# Reading a nanobody's interface with HypA

HypA is a bacterial metallochaperone that helps deliver nickel during hydrogenase maturation. The site considered here lay where a helix ran beside a strand leading into the protein's C-terminal tail.

Target sequence: MHDLHEADRILKLVLDHAERNNFKKVTKIIIGLGNIIEHGLNIDPDNLKFNISMLARETKADEAEIVVEKIDGDTWELKEIEGDKNI

Starting nanobody sequence: EVQLLESGGGEVQPGGSLRLSCAASGFTFSSNPMSWYRQAPGKQREWVSTIYKDGRTEYAESVKGRFTISRDNAKNTLYLQMSSLRAEDTAVYYCARGLYEGDTYIRGSADVWGQGTLVTVKP

Backbone model:
Amino acid sequence: MHDLHEADRILKLVLDHAERNNFKKVTKIIIGLGNIIEHGLNIDPDNLKFNISMLARETKADEAEIVVEKIDGDTWELKEIEGDKNI
Amino acid sequence: EVQLLESGGGEVQPGGSLRLSCAASGFTFSSNPMSWYRQAPGKQREWVSTIYKDGRTEYAESVKGRFTISRDNAKNTLYLQMSSLRAEDTAVYYCARGLYEGDTYIRGSADVWGQGTLVTVKP
Repeated sequence: MHDLHEADRILKLVLDHAERNNFKKVTKIIIGLGNIIEHGLNIDPDNLKFNISMLARETKADEAEIVVEKIDGDTWELKEIEGDKNI
Repeated sequence: EVQLLESGGGEVQPGGSLRLSCAASGFTFSSNPMSWYRQAPGKQREWVSTIYKDGRTEYAESVKGRFTISRDNAKNTLYLQMSSLRAEDTAVYYCARGLYEGDTYIRGSADVWGQGTLVTVKP
């Protein structure tokens, strides 16, 4: 469940940015993922994308394109989001 | 003071072309993603295109293949070449400097806007 914890933290940050900017929809999320080791395993980029997509259902980030890019270090960073203010 | 000043708007026939320019001052132009937005009558402002500092470009689906964003860092100028213009492209076009919140780039919003330049595509 370690991927789910990080996925939840990332999504909360995305939704905070969306609220701050009055976005109606988040359409893209770009994440830098370092070597985060929990229980002796790196967090897998595809599992992270899946968990974020599942948690994002029925939020402003539902169906957003999720891109994960490799970065240095042992953390993640939220590189970019794209939002739309139109309904 | 950071300033963005758009120019090059005007009236054009459907299928026509226009080139918009945006003169930037008061900041390190080459270090910032730059964008074009537009606002049609009765609508909210919408994103059109971004050029990143490394030269990568992205486009709204509605303009992809018809519009080309470019920059000249030596002249601190952003450009939008618009081709195959349609009635739905009628809008005020705004130059914008990219918004960061912390280290996160927020596309769809901006921290500095120009005054806008009107593009009218006549039937």

Residues are numbered sequentially along each chain, without an antibody numbering scheme. The target's helix presented H17, R20 and N21, followed by F23 in a loop. Its strand ran from L78 to E82, and its tail from G83 to I87. The binder's third complementarity-determining region, CDR3, paired with the strand through backbone hydrogen bonds and reached across to the helix.

All structures and changes in binding were computational predictions, and none was checked by experiment. Each variant was made from and compared with the current lead, initially the starting nanobody.

## CDR3 along the target's strand

T104V replaced a binder threonine that rested against target H17, L78 and E80 and hydrogen-bonded to the L78 backbone. The replacement was predicted to be unfavorable and was set aside. Valine kept the packing but lacked the hydroxyl for that bond, a plausible cost in this setting. Binder Y52 also stopped packing against target E80.

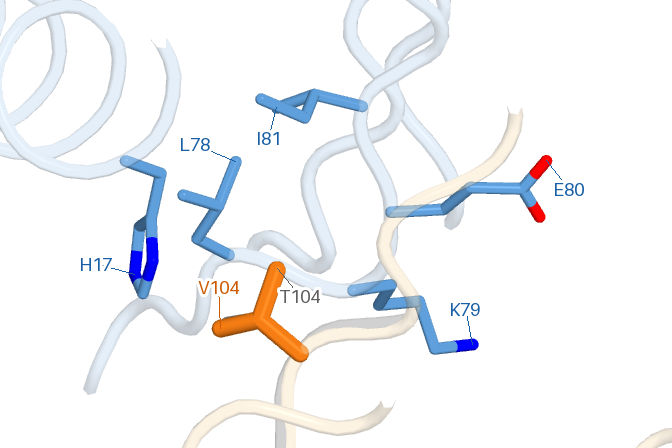
T104V beside target H17 and L78 to I81, with the old side chain in gray, the new one in orange and target residues in blue. Dashes in these pictures mark polar contacts in a single prediction; a bond that most other predictions lack is treated as absent in the text.

R107L replaced an arginine that formed salt bridges with target E80 and E82, paired with the backbone of I81 and G83, and lay near the like-charged K28. The complex was predicted to be far looser than with the current lead. No reliable binding arrangement emerged, but leucine probably offered the acidic strand too little polar chemistry.

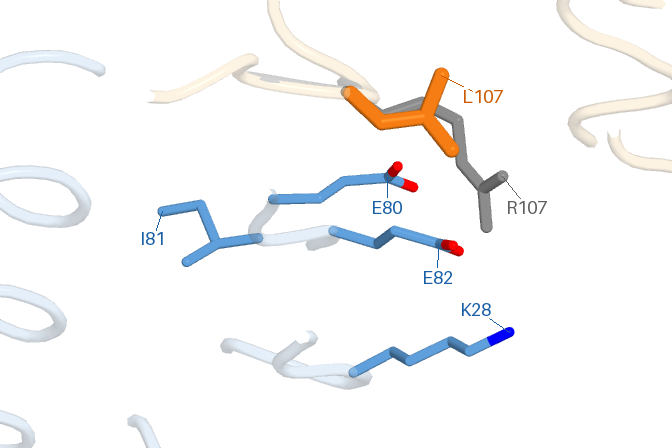
R107L among target K28, E80, I81 and E82.

T104V+R107N revisited both strand-facing positions, this time exchanging the salt-bridging arginine for asparagine. The variant was predicted to be a better binder and became the current lead. N107 retained the backbone pairing and hydrogen-bonded to target E80 and E82 without placing a positive charge near K28. Binder W47 and E58 gained contacts with the tail, while Y52 loosened its hold on target E80. Since T104V alone had hurt, asparagine likely supplied the benefit, at least alongside valine.

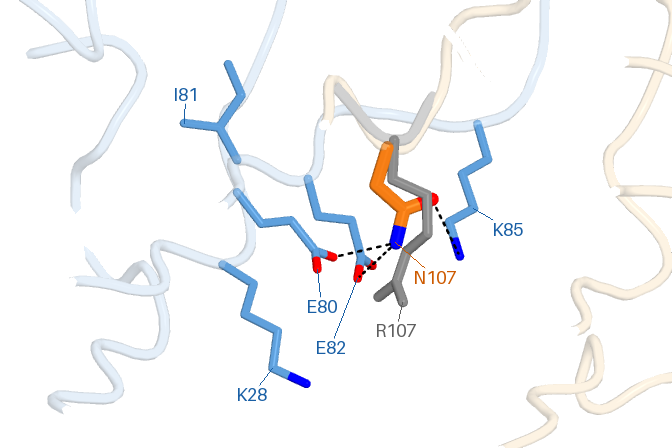
R107N among target K28, E80, I81, E82 and K85.

## Between the helix and the tail

E101H+D103Y replaced two acidic CDR3 residues. E101 hydrogen-bonded to target H17 and N21 and formed a salt bridge with R20, whereas D103 only grazed target L78 and K79. Once both were replaced, the predicted interaction was severely undermined, and the binder could not be placed with confidence. Losing the charge partner for R20 was a plausible cause, although the bulky tyrosine may have contributed.

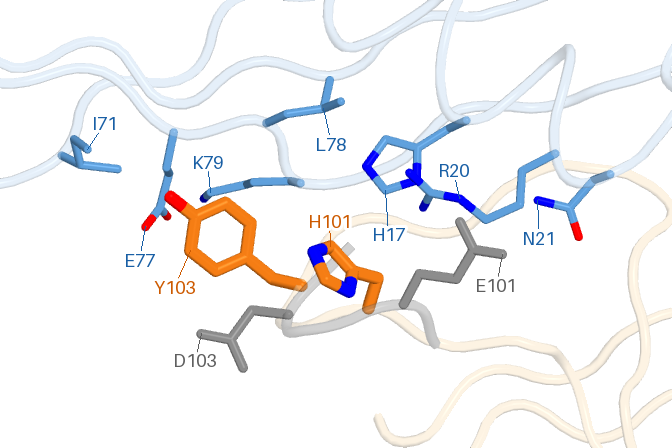
E101H+D103Y superimposed on the earlier design's pose, near target H17, R20, N21, L78 and K79.

E58S+Y105L changed a CDR2 glutamate that formed a salt bridge with target K85 but sat near the acidic E82, and a tyrosine that lay against target E80 and paired with the backbone of K79 and I81. The combination was computed to be strongly unfavorable. Without a dependable structure, loss of the salt bridge and loss of the aromatic ring both remained possible explanations.

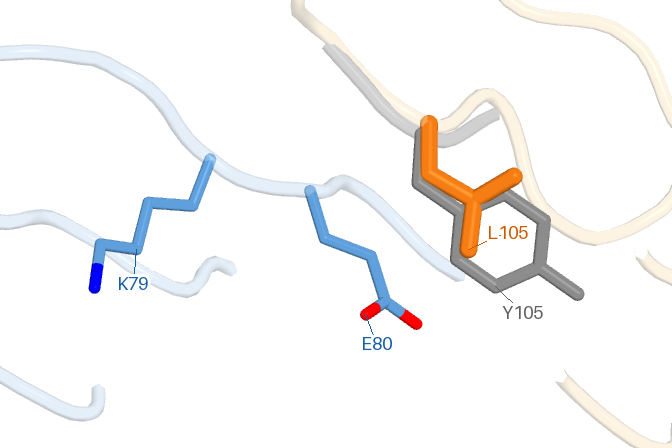
Y105L beside target K79 and E80.

I106L+G108D altered an isoleucine nestled among target H17, N21, F23 and I81, and a glycine that brushed F23 and the tail. This complex was expected to be far looser than with the current lead, and its geometry was uncertain. Aspartate may have crowded the tail or repelled target D84, but its effect could not be separated from leucine's.

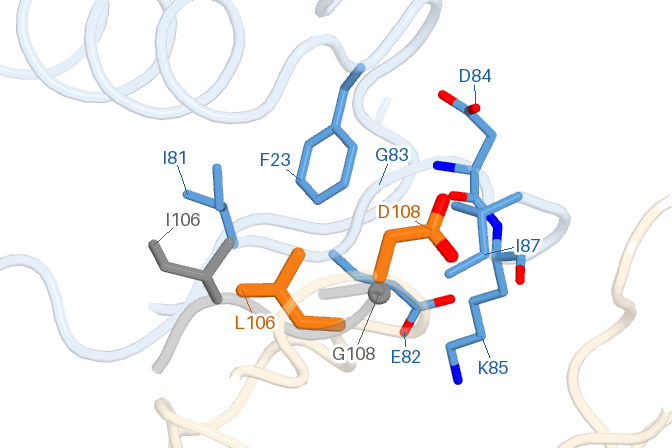
I106L+G108D superimposed on the earlier design's pose, near target F23, I81, D84, K85 and I87.

D103S+G108E changed two residues with only glancing contacts, the first at the target's strand and the second at F23 and the tail. The variant was predicted to be a far poorer binder, with no convincing placement. Glycine takes little room and permits unusual backbone angles, so G108 may have mattered more than its contacts suggested, though D103S could also have been responsible.

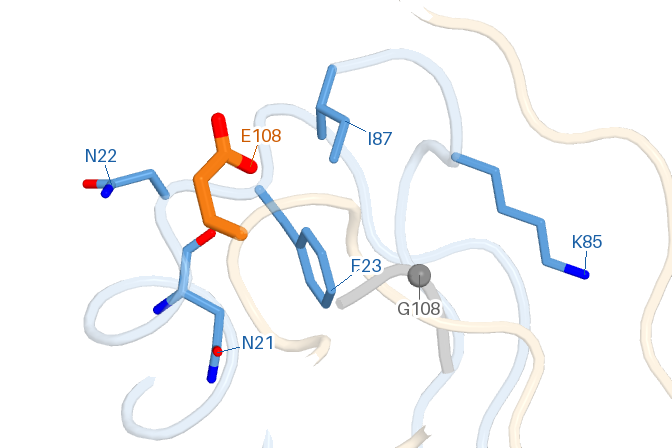
G108E superimposed on the earlier design's pose, near target N21, N22, F23, K85 and I87.

## CDR2 and the rim of the interface

Y52R replaced a CDR2 tyrosine that, in the current lead, scarcely reached target E80. Once it was made, the modelled interaction was strengthened, and R52 joined V104 and N107 in the current lead. The arginine formed a salt bridge with E80, probably helped by its long reach. That apparently outweighed the loss of a backbone hydrogen bond from binder W47 to target N86.

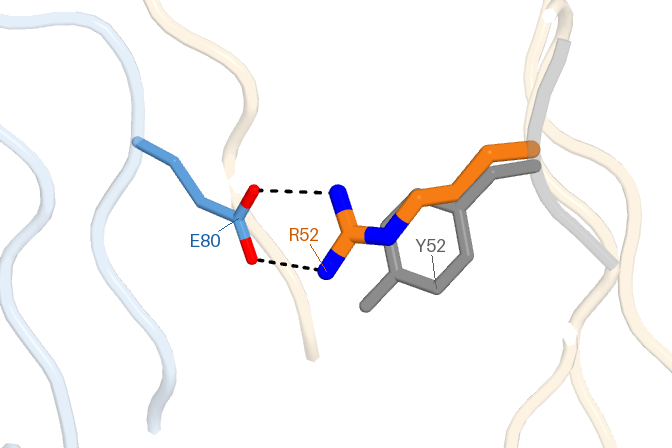
Y52R beside target E80.

N32H changed a CDR1 residue with no persistent target contact. It had essentially no predicted effect and was not carried forward. Histidine made no lasting contact either, consistent with a position outside the interface.

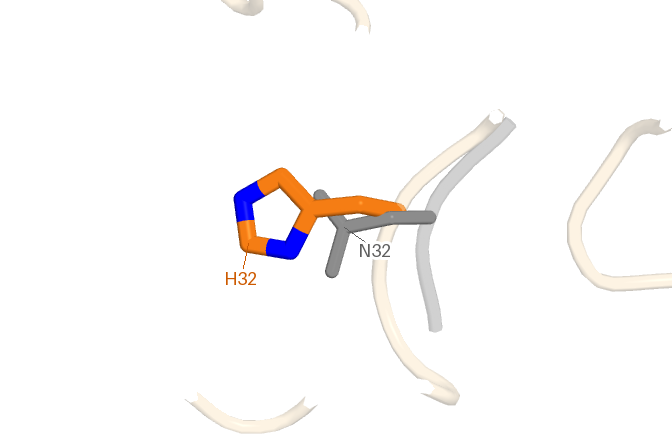
N32H, with no target residue close enough to be drawn.

F29I+A110P changed residues in CDR1 and CDR3, neither of which consistently touched the target. The complex was predicted to be tighter, and both replacements entered the current lead. I29 stayed clear of the target and P110 only skimmed target I87, but binder S109 gained packing against target N21 and F23. Proline may have steadied the loop by restricting its backbone, although a contribution from F29I could not be excluded.

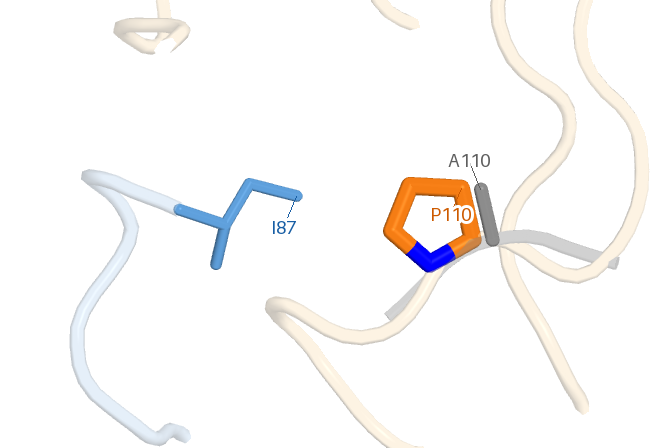
A110P beside target I87.

## The patch around target N21 and F23

R52I+I106L replaced the arginine paired with target E80 and the isoleucine lodged among target H17, N21, F23 and I81. The variant was expected to bind far more poorly than the current lead. I52 lost the salt bridge. L106 kept the same neighbors, but binder S109 came away from target N21. Both the missing charge and the shifted branch point of leucine could have contributed.

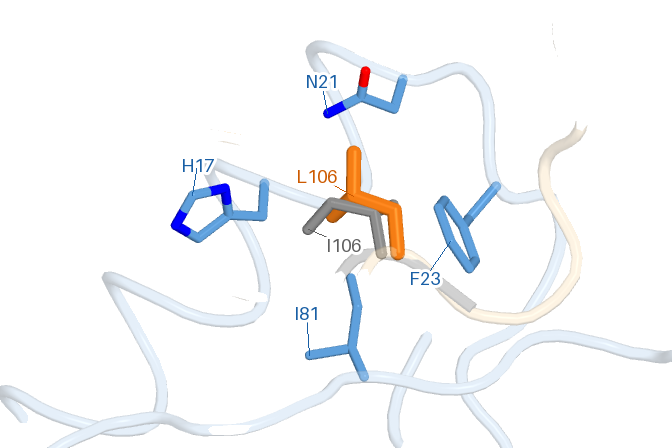
I106L among target H17, N21, F23 and I81.

S109G removed a side chain that hydrogen-bonded to target N21 and rested against N21 and F23. With this single replacement, the predicted interaction was greatly weakened. Glycine made only faint contact with target F23 and K85, and binder framework residues R45 and W47 lost backbone bonds to target I87 and K85, respectively. The small serine thus seemed to anchor CDR3 in a way that also supported contacts with the tail.

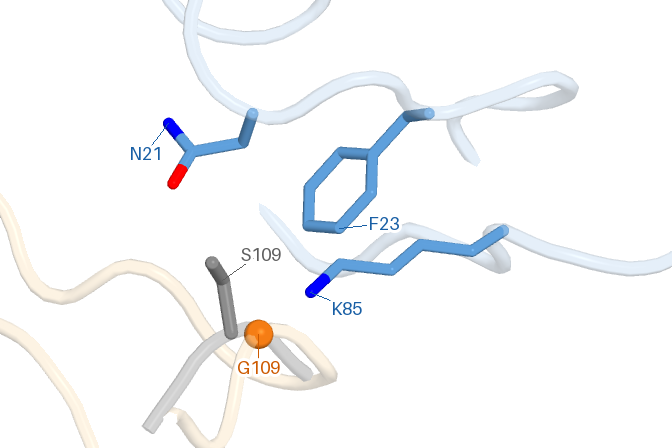
S109G near target N21, F23 and K85.

## The strand's acidic face and the neighboring helix

Y105F+N107R removed the hydroxyl from the ring lying on target E80 and restored arginine where asparagine hydrogen-bonded to E80 and E82. The pair was predicted to be unfavorable. F105 kept the tyrosine's contacts and R107 formed a salt bridge with E80, but the framework's backbone bonds to the tail disappeared. Arginine was the likelier cause, given the earlier comparison with asparagine, though it was not isolated here.

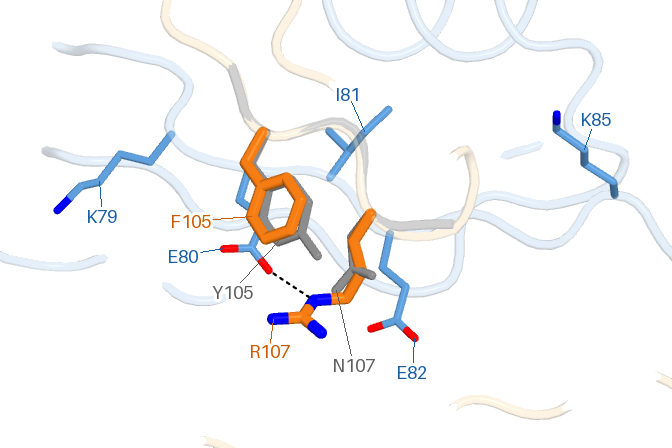
Y105F+N107R along target K79 to E82, with K85 nearby.

V104T+P110A restored two starting residues, where valine lay against target H17, L78 and E80 and proline grazed I87. The complex was computed to be looser than with the current lead. T104 regained its hydrogen bond to the L78 backbone, while A110 lost touch with the tail and binder W47 exchanged a backbone bond with target K85 for one to N86. Losing proline may have cost more than the hydroxyl returned.

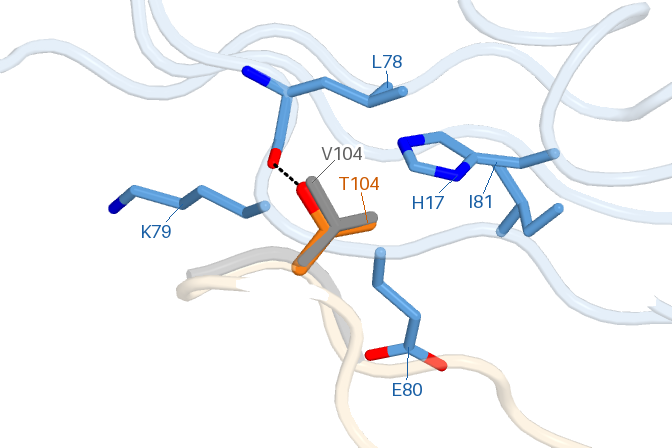
V104T beside target H17 and L78 to I81.

R52S+Y105N changed two partners of target E80, the salt-bridging arginine and the tyrosine packed against it. The result was predicted to be a far poorer binder. N105 kept the backbone pairing and packing and added a hydrogen bond to E80, but S52 made no lasting contact, and framework contacts with the tail thinned. A neutral hydrogen bond apparently could not make up for removing both charge and ring.

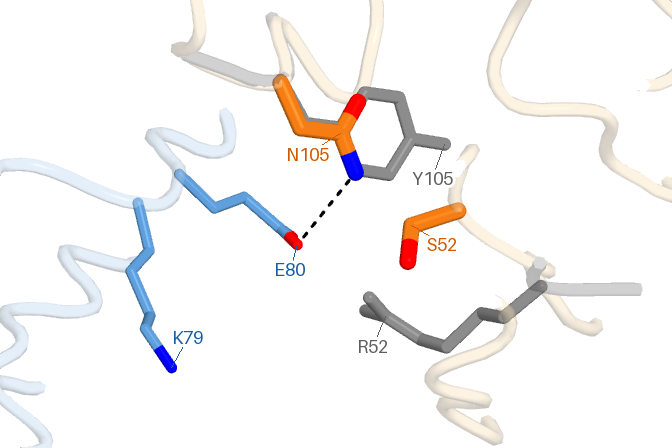
R52S+Y105N beside target K79 and E80.

E101S+P110T replaced the glutamate that engaged target H17, R20 and N21, and the proline near target I87. Once these replacements were made, the modelled interaction was badly undermined. S101 merely brushed H17, T110 had no stable contact, and binder S109 lost its hold on N21. Serine was probably too short, besides being uncharged, to serve the helix, and the loop may also have missed its proline.

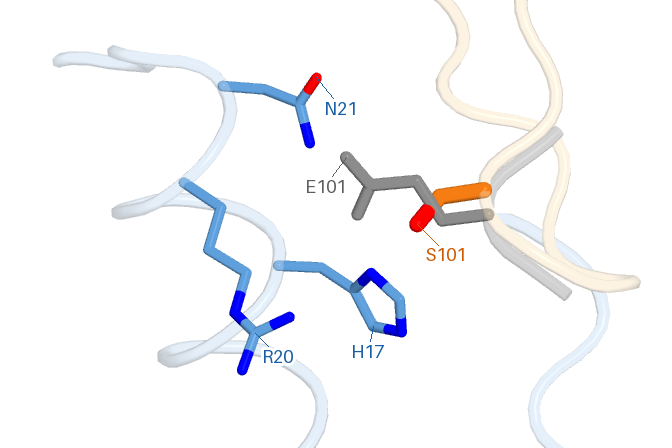
E101S facing target H17, R20 and N21.

N107W put a large aromatic group in place of the amide that hydrogen-bonded to target E80 and E82. The prediction was strongly unfavorable. Tryptophan still lay against both glutamates, but those hydrogen bonds vanished, along with the backbone bond to target G83 and the framework's backbone bonds to the tail. Its bulk likely disturbed the end of the strand pairing.

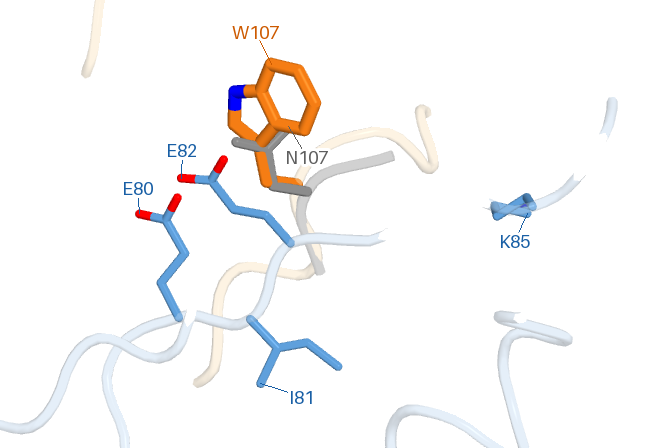
N107W among target E80, I81, E82 and K85.

E101T+G108V introduced branched side chains at the glutamate bound to the target's helix and the glycine beside its tail. The complex was expected to be far looser than with the current lead, and no trustworthy arrangement was found. Threonine could not supply a salt bridge to target R20, and valine may have crowded the tail, but their shares were unresolved.

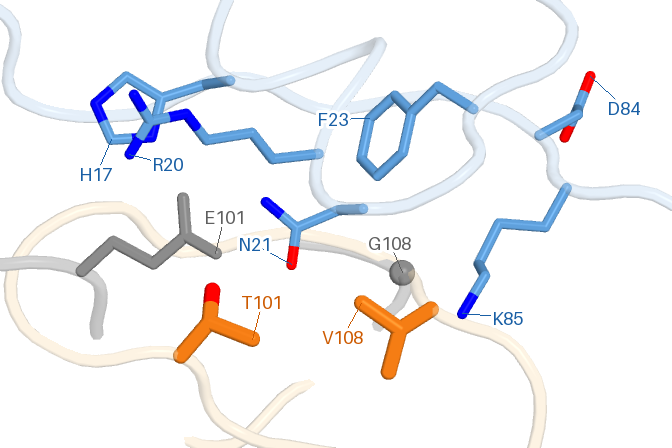
E101T+G108V superimposed on the earlier design's pose, near target H17, R20, N21, F23, D84 and K85.

R52K+N107M exchanged the arginine paired with target E80 and the asparagine bonded to E80 and E82. The variant was predicted to bind far more poorly than the current lead. K52 preserved the salt bridge, but M107 lost the side-chain hydrogen bonds, and the framework's backbone pairing with the tail gave way. New salt bridges from binder R56 and E58 to target E69 and K28 did not compensate. Methionine seemed the likelier cause, although lysine was never tested alone.

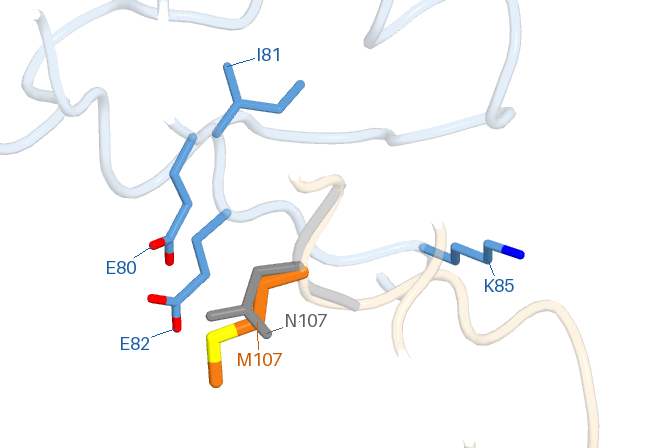
N107M among target E80, I81, E82 and K85.

## The interface as a whole

The best design overall carried F29I+Y52R+T104V+R107N+A110P. It was predicted to bind far better than the starting nanobody, with a confidently modelled interface.

Final sequence: EVQLLESGGGEVQPGGSLRLSCAASGFTISSNPMSWYRQAPGKQREWVSTIRKDGRTEYAESVKGRFTISRDNAKNTLYLQMSSLRAEDTAVYYCARGLYEGDVYINGSPDVWGQGTLVTVKP

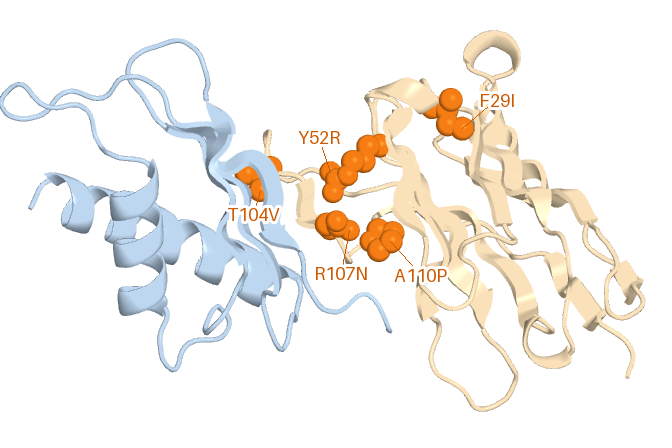
The final complex, with the target in pale blue, the binder in pale orange and side chains that differ from the start as orange spheres.

Along HypA's strand, the predictions favored backbone pairing through binder positions 105 and 107, with polar partners for the target's glutamates. Arginine at 52 supplied a positive charge for target E80, while compact, neutral asparagine at 107 served both E80 and E82. Variants with leucine, methionine or tryptophan at 107 all fared far worse. The favored design also kept an aromatic ring at 105 and a small branched residue at 104, though valine was never shown to be better than threonine by itself.

At the helix, the predictions favored glutamate at binder position 101 for target H17, R20 and N21, isoleucine at 106 against target F23 and I81, and serine at 109 for target N21. Of these, only the serine was tested alone. Glycine at 108 and proline at 110 appeared to suit the loop's shape, also on the evidence of paired replacements.

At the tail, the favored design held target I87 with binder Y37, R45 and W113, and target K85 with binder W47. These framework contacts often weakened when CDR3 changed. Overall, the predictions favored keeping the polar anchors at binder positions 52, 101 and 109, and avoiding hydrophobic bulk at 107 or an added side chain at 108.